Scientist: The target is a DUF4240 domain-containing protein from Muricauda sp. SCSIO 64092: MEQENNKDFVHYAEMDETTFWKLIDESRTYSSEINDWFDRLGDLLRKLSPKQIVGFRLTMDRLRSGLKYSIISYLDFDGLPEDQRPSGYAIECFIISMGRERYYSIKDRVSEFFNPSNDTWALESVYRYEKFDQSSEIFQEKTGENPDKYIEAYHRLEELEQNKEQDNDQEMEQ

The starting minibinder is: MTPAARRLKAFLEVLGLDDGLVAFFDEMFENLFRRAEERGEPASEDTIEAYEAYLEVKNRYEQ

The two are predicted to dock like this:
């Protein structure tokens, strides 16, 4: 039997998207420095329960996966240190950090506005968004556990439900 | 105008600015120019043209 803590096992689910965007908007409170934004989001996340923190991360993951960019290359930069090139994750975090309206405005056409492999002005700051979402660190502070296994279990259950539904459909058609 | 400056201008015209994005772009350009100065190199044409496009949009936003 799995070694799960049943009294600490909480049904994990995505955070309500309106609530998610309120947290993002609150983290963008006026500041003259980008690092203050990440600290502010971290402070907001520290006020949440562990269940809410996982919910935040699940909504974040779905919104990241909804971004469509077909022409972004991170490996063509000549002469730049590799640790200063924005990852796809950092780019996705940056877009989400701009809020709900801006996210939905460009989610289907990211490459029209942003190509980090060719936009040297973007490299200086966008790579920093690798650290935008501090939810894993904060979850660990509160619980002593890494949230990744709960997130992976959530996605695995979704995959199994899809495969089960697909297999049943196939059996009925035969 | 360089392709990067065109993309930045299109980004700003479609998405608009708010106080947070102004802070982001102000710090970004300050860092890019500081790094060029520290290397003893002029800022690239791409950086200069992107900055000029940004300032054009920023000036409209702040009026």
């Amino acid at each position: 039997m799995e070694q799960e803590n049943n009294k600490d096992f909480v049904h994990y689910a995505e955070m309500d998207e309106t609530t998610f965007w309120k947290l993002i908007d609150e983290s963008r409170t006026y500041s003259s420095e980008i690092n203050d934004w990440f600290d502010r989001l971290g402070d907001l996340l520290r006020k949440l329960s562990p269940k809410q923190i996982v919910g935040f991360r699940l909504t974040m993951d779905r919104l990241r996966s909804g971004l469509k960019y077909s022409i972004i290359s991170y490996l063509d930069f000549d002469g730049l240190p590799e640790d200063q090139r924005p990852s796809g994750y950092a780019i996705e975090c940056f877009i989400i950090s701009m809020g709900r309206e801006r996210y939905y405005s460009i989610k289907d056409r990211v490459s029209e506005f942003f190509n980090p492999s060719n936009d040297t002005w973007a490299l200086e700051s966008v790579y920093r968004y690798e650290k935008f979402d501090q939810s894993s660190e904060i979850f660990q502070e509160k619980t002593g556990e890494n949230p990744d296994k709960y997130i992976e279990a959530y996605h695995r259950l979704e995959e199994l439900e899809q495969n089960k539904e697909q297999d049943n459909d196939q059996e009925m058609e035969q | 105008m360089t392709p990067a400056a065109r993309r930045l201008k299109a980004f700003l015209e479609v998405l608009g600015l708010d106080d947070g994005l102004v802070a982001f772009f102000d710090e970004m350009f300050e860092n890019l120019f500081r790094r060029a100065e520290e290397r003893g190199e002029p800022a690239s044409e791409d950086t200069i043209e992107a900055y000029e496009a940004y300032l054009e949009v920023k000036n409209r936003y702040e009026q």

Every structure and binding outcome here is predicted, and none is measured.

True or false: a variant with glutamate in place of the binder's Arg7 is predicted to outperform the starting design.

Colleague: False, it is predicted to underperform. Arg7 lies against target Phe113 and Asn115 and forms a salt bridge with Asp119. Glutamate probably repels that aspartate, and the binder adopts a different pose.

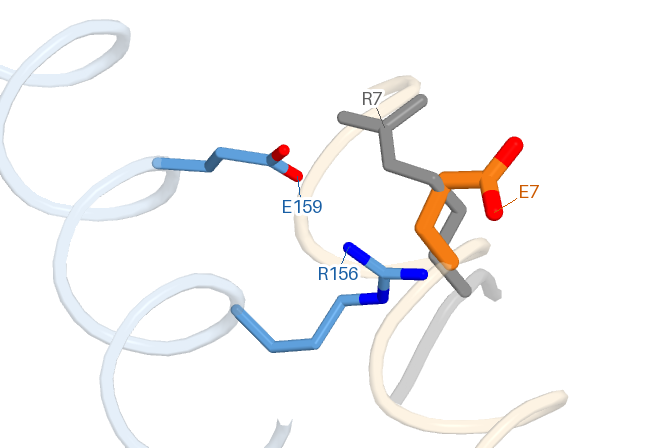
Glutamate in place of Arg7 near target Arg156 and Glu159, with the old binder overlaid on the new pose (old side chain gray, new orange, target residues blue). Each close-up shows one of several predicted models, with close polar atoms joined by dashes; a bond that most other predictions lack is treated as absent in the text.

Scientist: Do aspartate in place of Leu21 and arginine in place of Ser44 weaken predicted binding?

Colleague: Yes, they do. Asp21 pairs with target Arg28 and Arg102 but gives up leucine's hydrophobic contact with Met98, which may matter more. The binder's Arg44 only grazes the target, though its effect can't be separated.

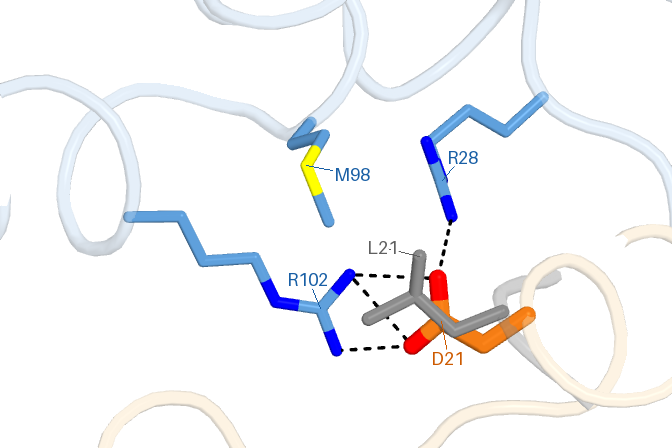
Aspartate in place of Leu21, with target Arg28, Met98 and Arg102.

Scientist: True or false: asparagine in place of Asp18, with glutamine in place of Glu27, would boost affinity.

Colleague: False; predicted affinity drops sharply, and no reliable pose emerges. Asp18 pairs with target Arg28 and Arg102, and Glu27 with target Arg128. The amides are similar in size but neutral, so lost charge is the likely cause.

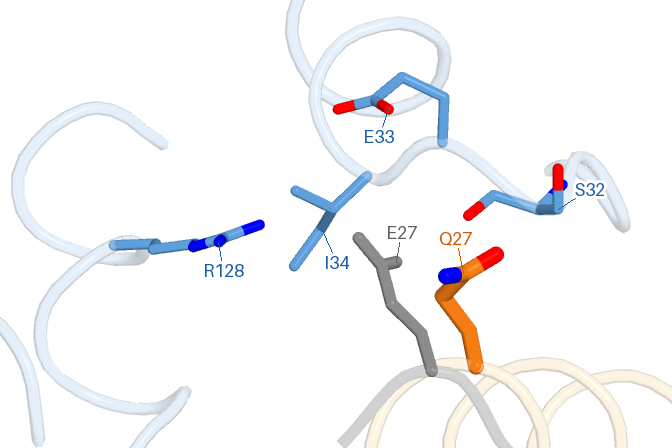
Glutamine in place of Glu27, with target Ile34 and Arg128.

Scientist: Are lysine in place of Asp18 and phenylalanine in place of Glu27 expected to enhance or reduce affinity?

Colleague: They are expected to reduce it greatly, and the binder's placement is again uncertain. Neither can form those salt bridges, and lysine would presumably repel the target's arginines.

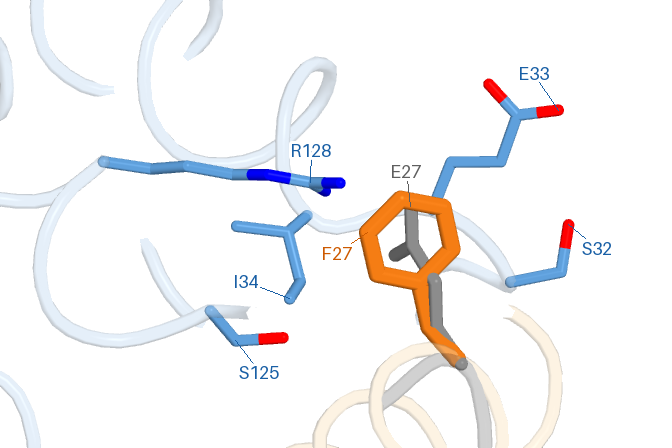
Phenylalanine in place of Glu27, overlaid on the earlier pose, with target Ile34 and Arg128.

Scientist: True or false: glutamate in place of Leu15, with tyrosine in place of Ala50, would beat the current lead, still the starting design.

Colleague: False, it is predicted to fall far behind, with no dependable pose. Leu15 nestles against target Met98, Arg102 and Ile106, where burying a charge could be costly. Tyrosine might also crowd target Trp121.

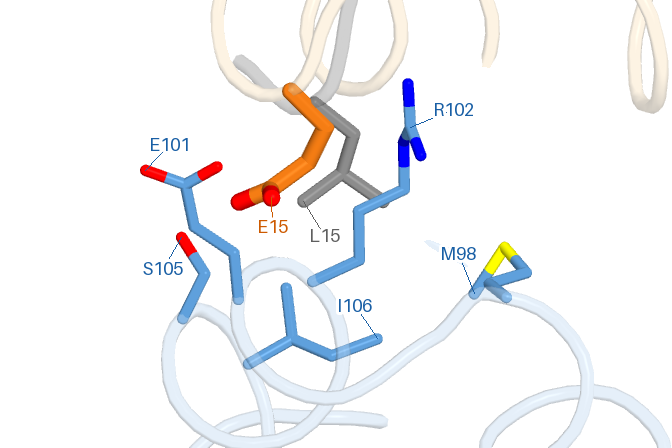
Glutamate in place of Leu15, overlaid on the earlier pose, with target Met98, Arg102 and Ile106.

Scientist: Does tyrosine in place of Arg35 weaken modelled binding?

Colleague: Yes, it does. Arg35, on the binder's second helix, makes a salt bridge with target Glu124 and a hydrogen bond to Gln84. Tyrosine hydrogen-bonds to target Arg128 instead, apparently a poor exchange.

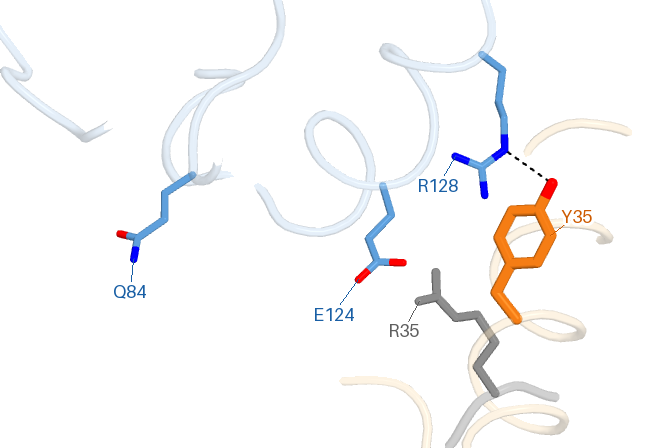
Tyrosine in place of Arg35, with target Gln84, Glu124 and Arg128.

Scientist: True or false: lysine in place of Arg7, with alanine in place of Leu15, would raise affinity.

Colleague: False; computed affinity goes down. Lysine keeps the charge but loses target Asp119 and Phe113. Alanine retains the backbone hydrogen bond to target Arg102 but no longer reaches Met98 or Ile106. Either mutation could be responsible.

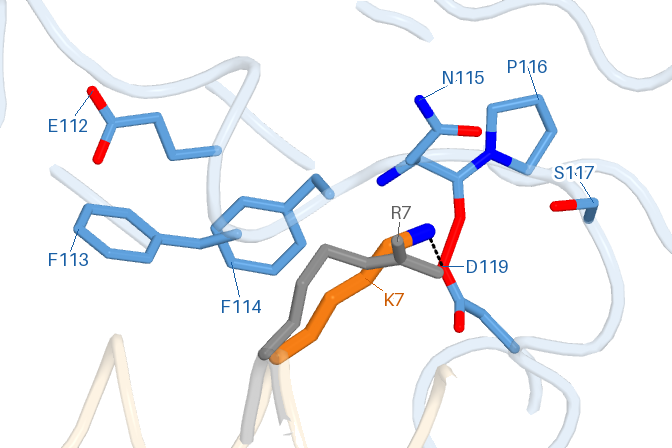
Lysine in place of Arg7, with target Phe113, Asn115 and Asp119.

Scientist: Should phenylalanine in place of Leu17 and valine in place of Ala50 enhance or reduce affinity?

Colleague: They are expected to reduce it. Val50, on the third helix, meets target Trp121, but Phe17 finds no lasting partner. Binder Leu15 and Leu21 lose target Ile106 and Met98 respectively, perhaps outweighing the gain.

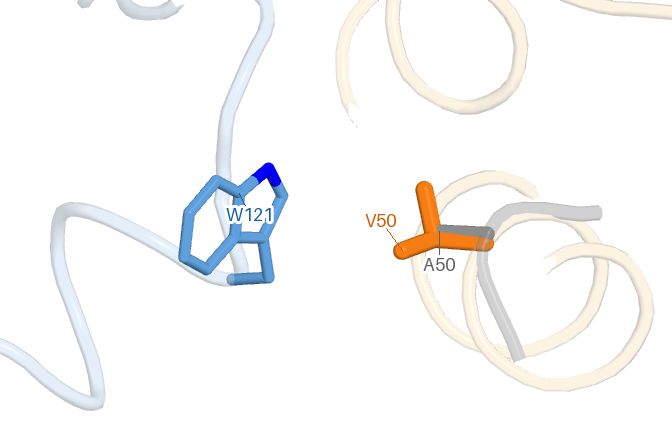
Valine in place of Ala50, with target Trp121.

Scientist: True or false: arginine in place of Glu27 would outperform the current lead.

Colleague: False, it is predicted to underperform. The hydrogen bond to target Ile34's backbone disappears, and the salt bridge with target Arg128 becomes two neighbouring positive charges, which likely repel.

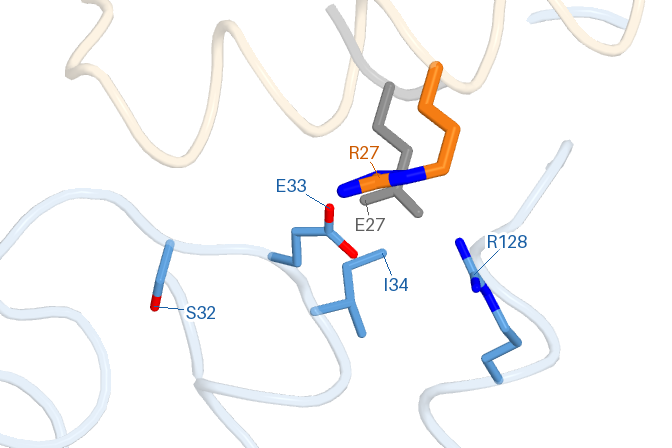
Arginine in place of Glu27, with target Ile34 and Arg128.

Scientist: Do valine in place of Ala10 and leucine in place of Asp46 weaken predicted binding?

Colleague: Yes, severely, leaving no trustworthy pose. Ala10 sits against target Phe113, where valine may not fit, while Asp46 only brushes target Asn118 and Thr120. The contacts don't settle the cause.

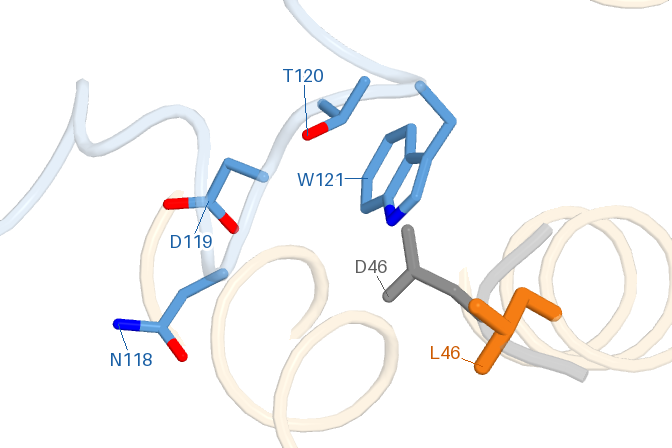
Leucine in place of Asp46, with target Asn118 and Thr120.

Scientist: True or false: asparagine in place of Ala23, with histidine in place of Phe24, would boost affinity.

Colleague: True, predicted affinity goes up, and this becomes the current lead. On the second helix, Asn23 hydrogen-bonds to target Tyr30's backbone. His24 loses target Ile34 and Trp37 but stays against Phe94, Ser125 and Tyr129, adding a hydrogen bond to Ser125. A polar ring may suit those hydroxyl-bearing neighbours, though neither mutation is isolated.

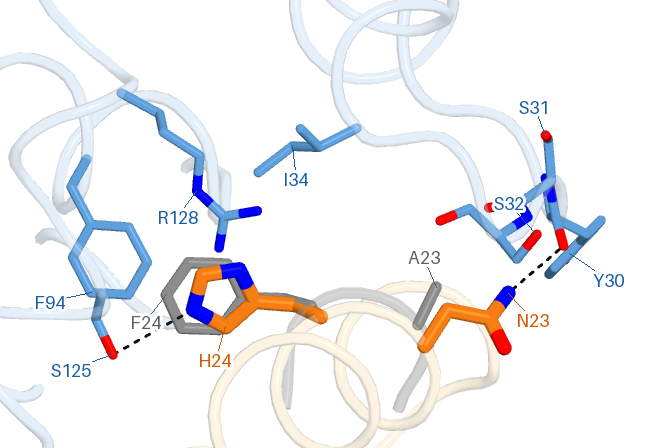
Histidine in place of Phe24 and asparagine in place of Ala23, with target Tyr30, Phe94 and Ser125.

Scientist: Are lysine in place of Arg7 and arginine in place of Leu8 expected to enhance or reduce affinity?

Colleague: A large reduction is expected, with the pose unresolved. Lysine may again miss target Asp119, while arginine puts a charge where leucine makes hydrophobic contact with target Trp121.

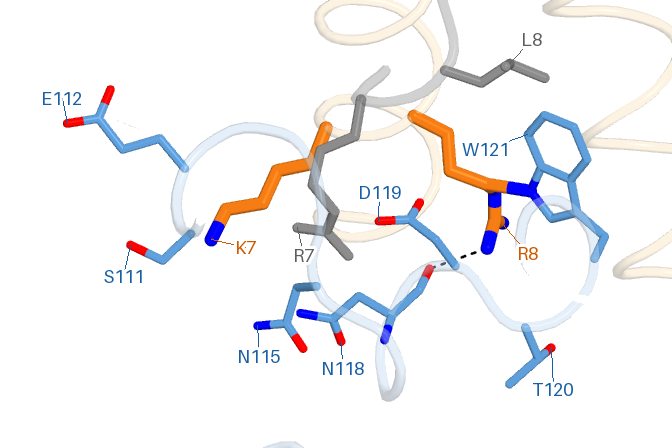
Lysine in place of Arg7 and arginine in place of Leu8, with target Asp119 and Trp121.

Scientist: True or false: alanine in place of Gly20 would outperform the current lead.

Colleague: True, it is predicted to, and it is carried forward. The added methyl rests against target Arg28 and may steady the second helix. Binder Asp18 gains a salt bridge to that arginine and packing against target Arg102, although binder Asn23 loses its hydrogen bond.

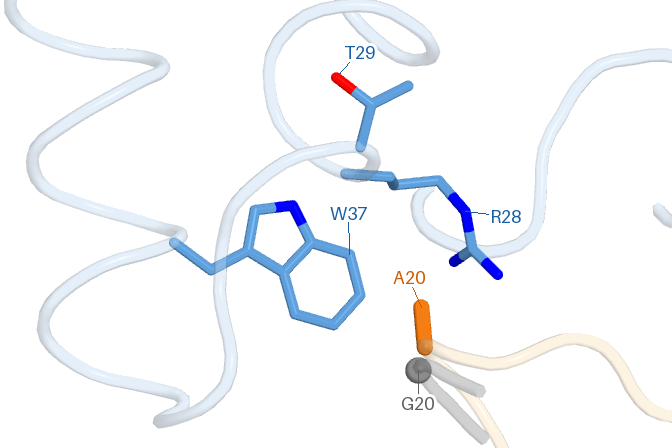
Alanine in place of Gly20, with target Arg28, Thr29 and Trp37.

Scientist: Does glutamine in place of Glu30 weaken binding?

Colleague: No, predicted binding looks about the same, so the current lead stays. Neither side chain engages the target consistently, which probably explains why this charge is dispensable.

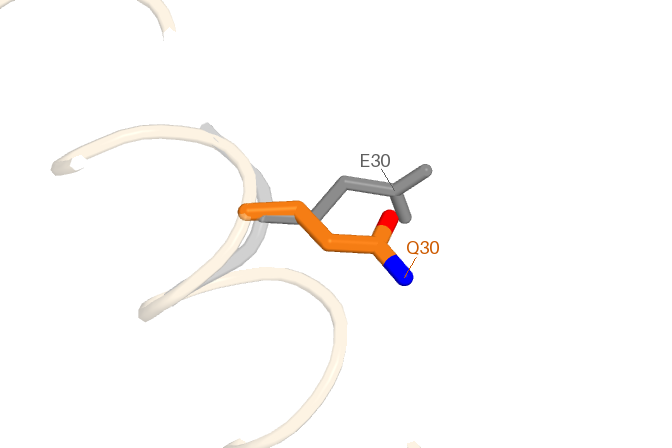
Glutamine in place of Glu30, with no target residue near enough to draw.

Scientist: True or false: isoleucine in place of Leu15, with arginine in place of Gly16, would raise affinity.

Colleague: True, computed affinity rises, and both mutations join the current lead. Ile15 keeps target Met98, Arg102 and Ile106, and both positions retain backbone hydrogen bonds to Arg102. Binder Val14 now reaches target Ile106, but such similar contacts explain little of the gain.

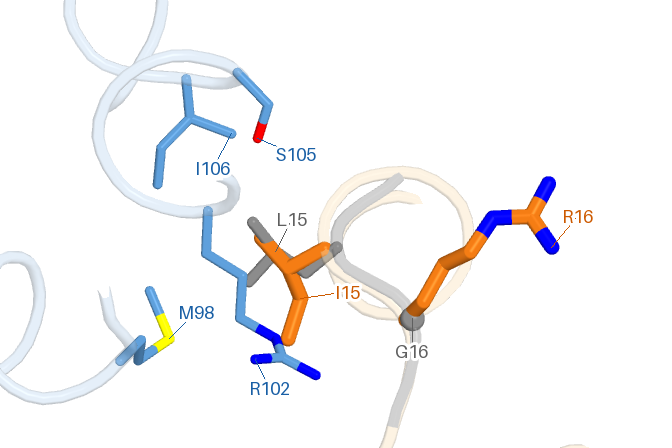
Isoleucine in place of Leu15 and arginine in place of Gly16, with target Met98, Arg102 and Ile106.

Scientist: Is valine in place of Leu8 expected to enhance or reduce affinity?

Colleague: It is expected to reduce it greatly. Valine still touches target Trp121, but binder Ala4 loses its backbone hydrogen bond there and its contact with target Asp119, and binder Arg7 loses target Phe113. The shorter, beta-branched side chain may unseat the first helix.

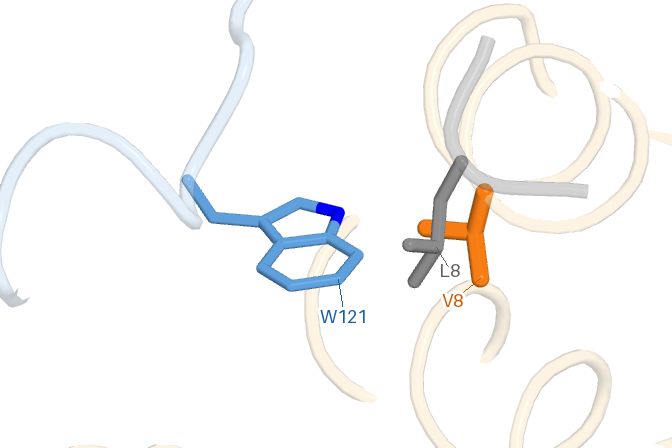
Valine in place of Leu8, with target Trp121.

Scientist: True or false: glycine in place of Ala20, with glutamate in place of His24, would beat the current lead.

Colleague: False, it is predicted to underperform. Glycine removes the methyl against target Arg28, reversing an earlier gain. Glutamate still hydrogen-bonds to target Tyr129 and reaches Trp37, but loses Phe94 and Ser125. Both mutations may contribute.

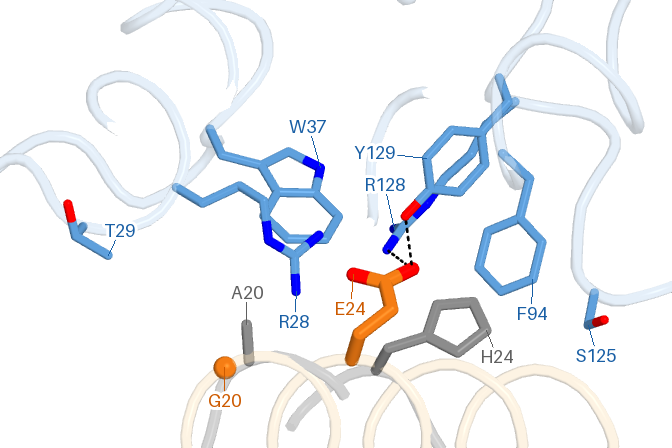
Glutamate in place of His24 and glycine in place of Ala20, with target Arg28, Phe94, Ser125 and Tyr129.

Scientist: Do tryptophan in place of Arg16 and glycine in place of Leu17 weaken modelled binding?

Colleague: Yes, they do. Position 16 loses its backbone hydrogen bond to target Arg102. Binder Ile15 also loses target Ile106, and binder His24 its hydrogen bond to target Ser125, suggesting that altering this loop disturbs both adjoining helices.

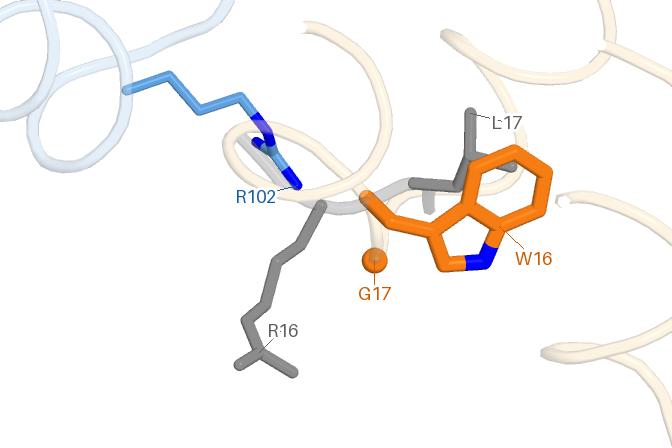
Tryptophan in place of Arg16 and glycine in place of Leu17, with target Arg102.

Scientist: Which design comes out best overall?

Colleague: The one carrying Ile15, Arg16, Ala20, Asn23 and His24, predicted to bind far better than the start, with a confidently modelled interface: MTPAARRLKAFLEVIRLDDALVNHFDEMFENLFRRAEERGEPASEDTIEAYEAYLEVKNRYEQ

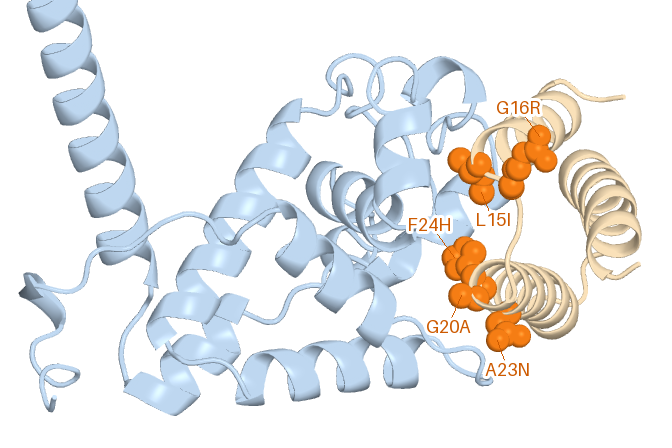
The final complex, with the target pale blue, the binder pale orange and side chains that differ from the start as orange spheres.

Scientist: So what does this target want from a binder?

Colleague: The predictions favor a hydrophobic core flanked by matched charges. On the binder, that means leucine at 8 against target Trp121, phenylalanine at 11 among target Phe94, Met98 and Phe113, and aliphatic side chains at 15 and 21 over target Met98. Around these, they favor acids at 18 and 27, which start out paired with target Arg28, Arg102 and Arg128, and arginines at 7 and 35 for target Asp119 and Glu124. Alanine is preferred to glycine at 20, while histidine at 24 and isoleucine at 15 are supported only alongside their partner mutations.

They disfavor neutralizing or reversing those charges, putting charge into the hydrophobic contacts, shortening Leu8 and, judging from paired mutations, placing aromatics in the loop at 16 or 17.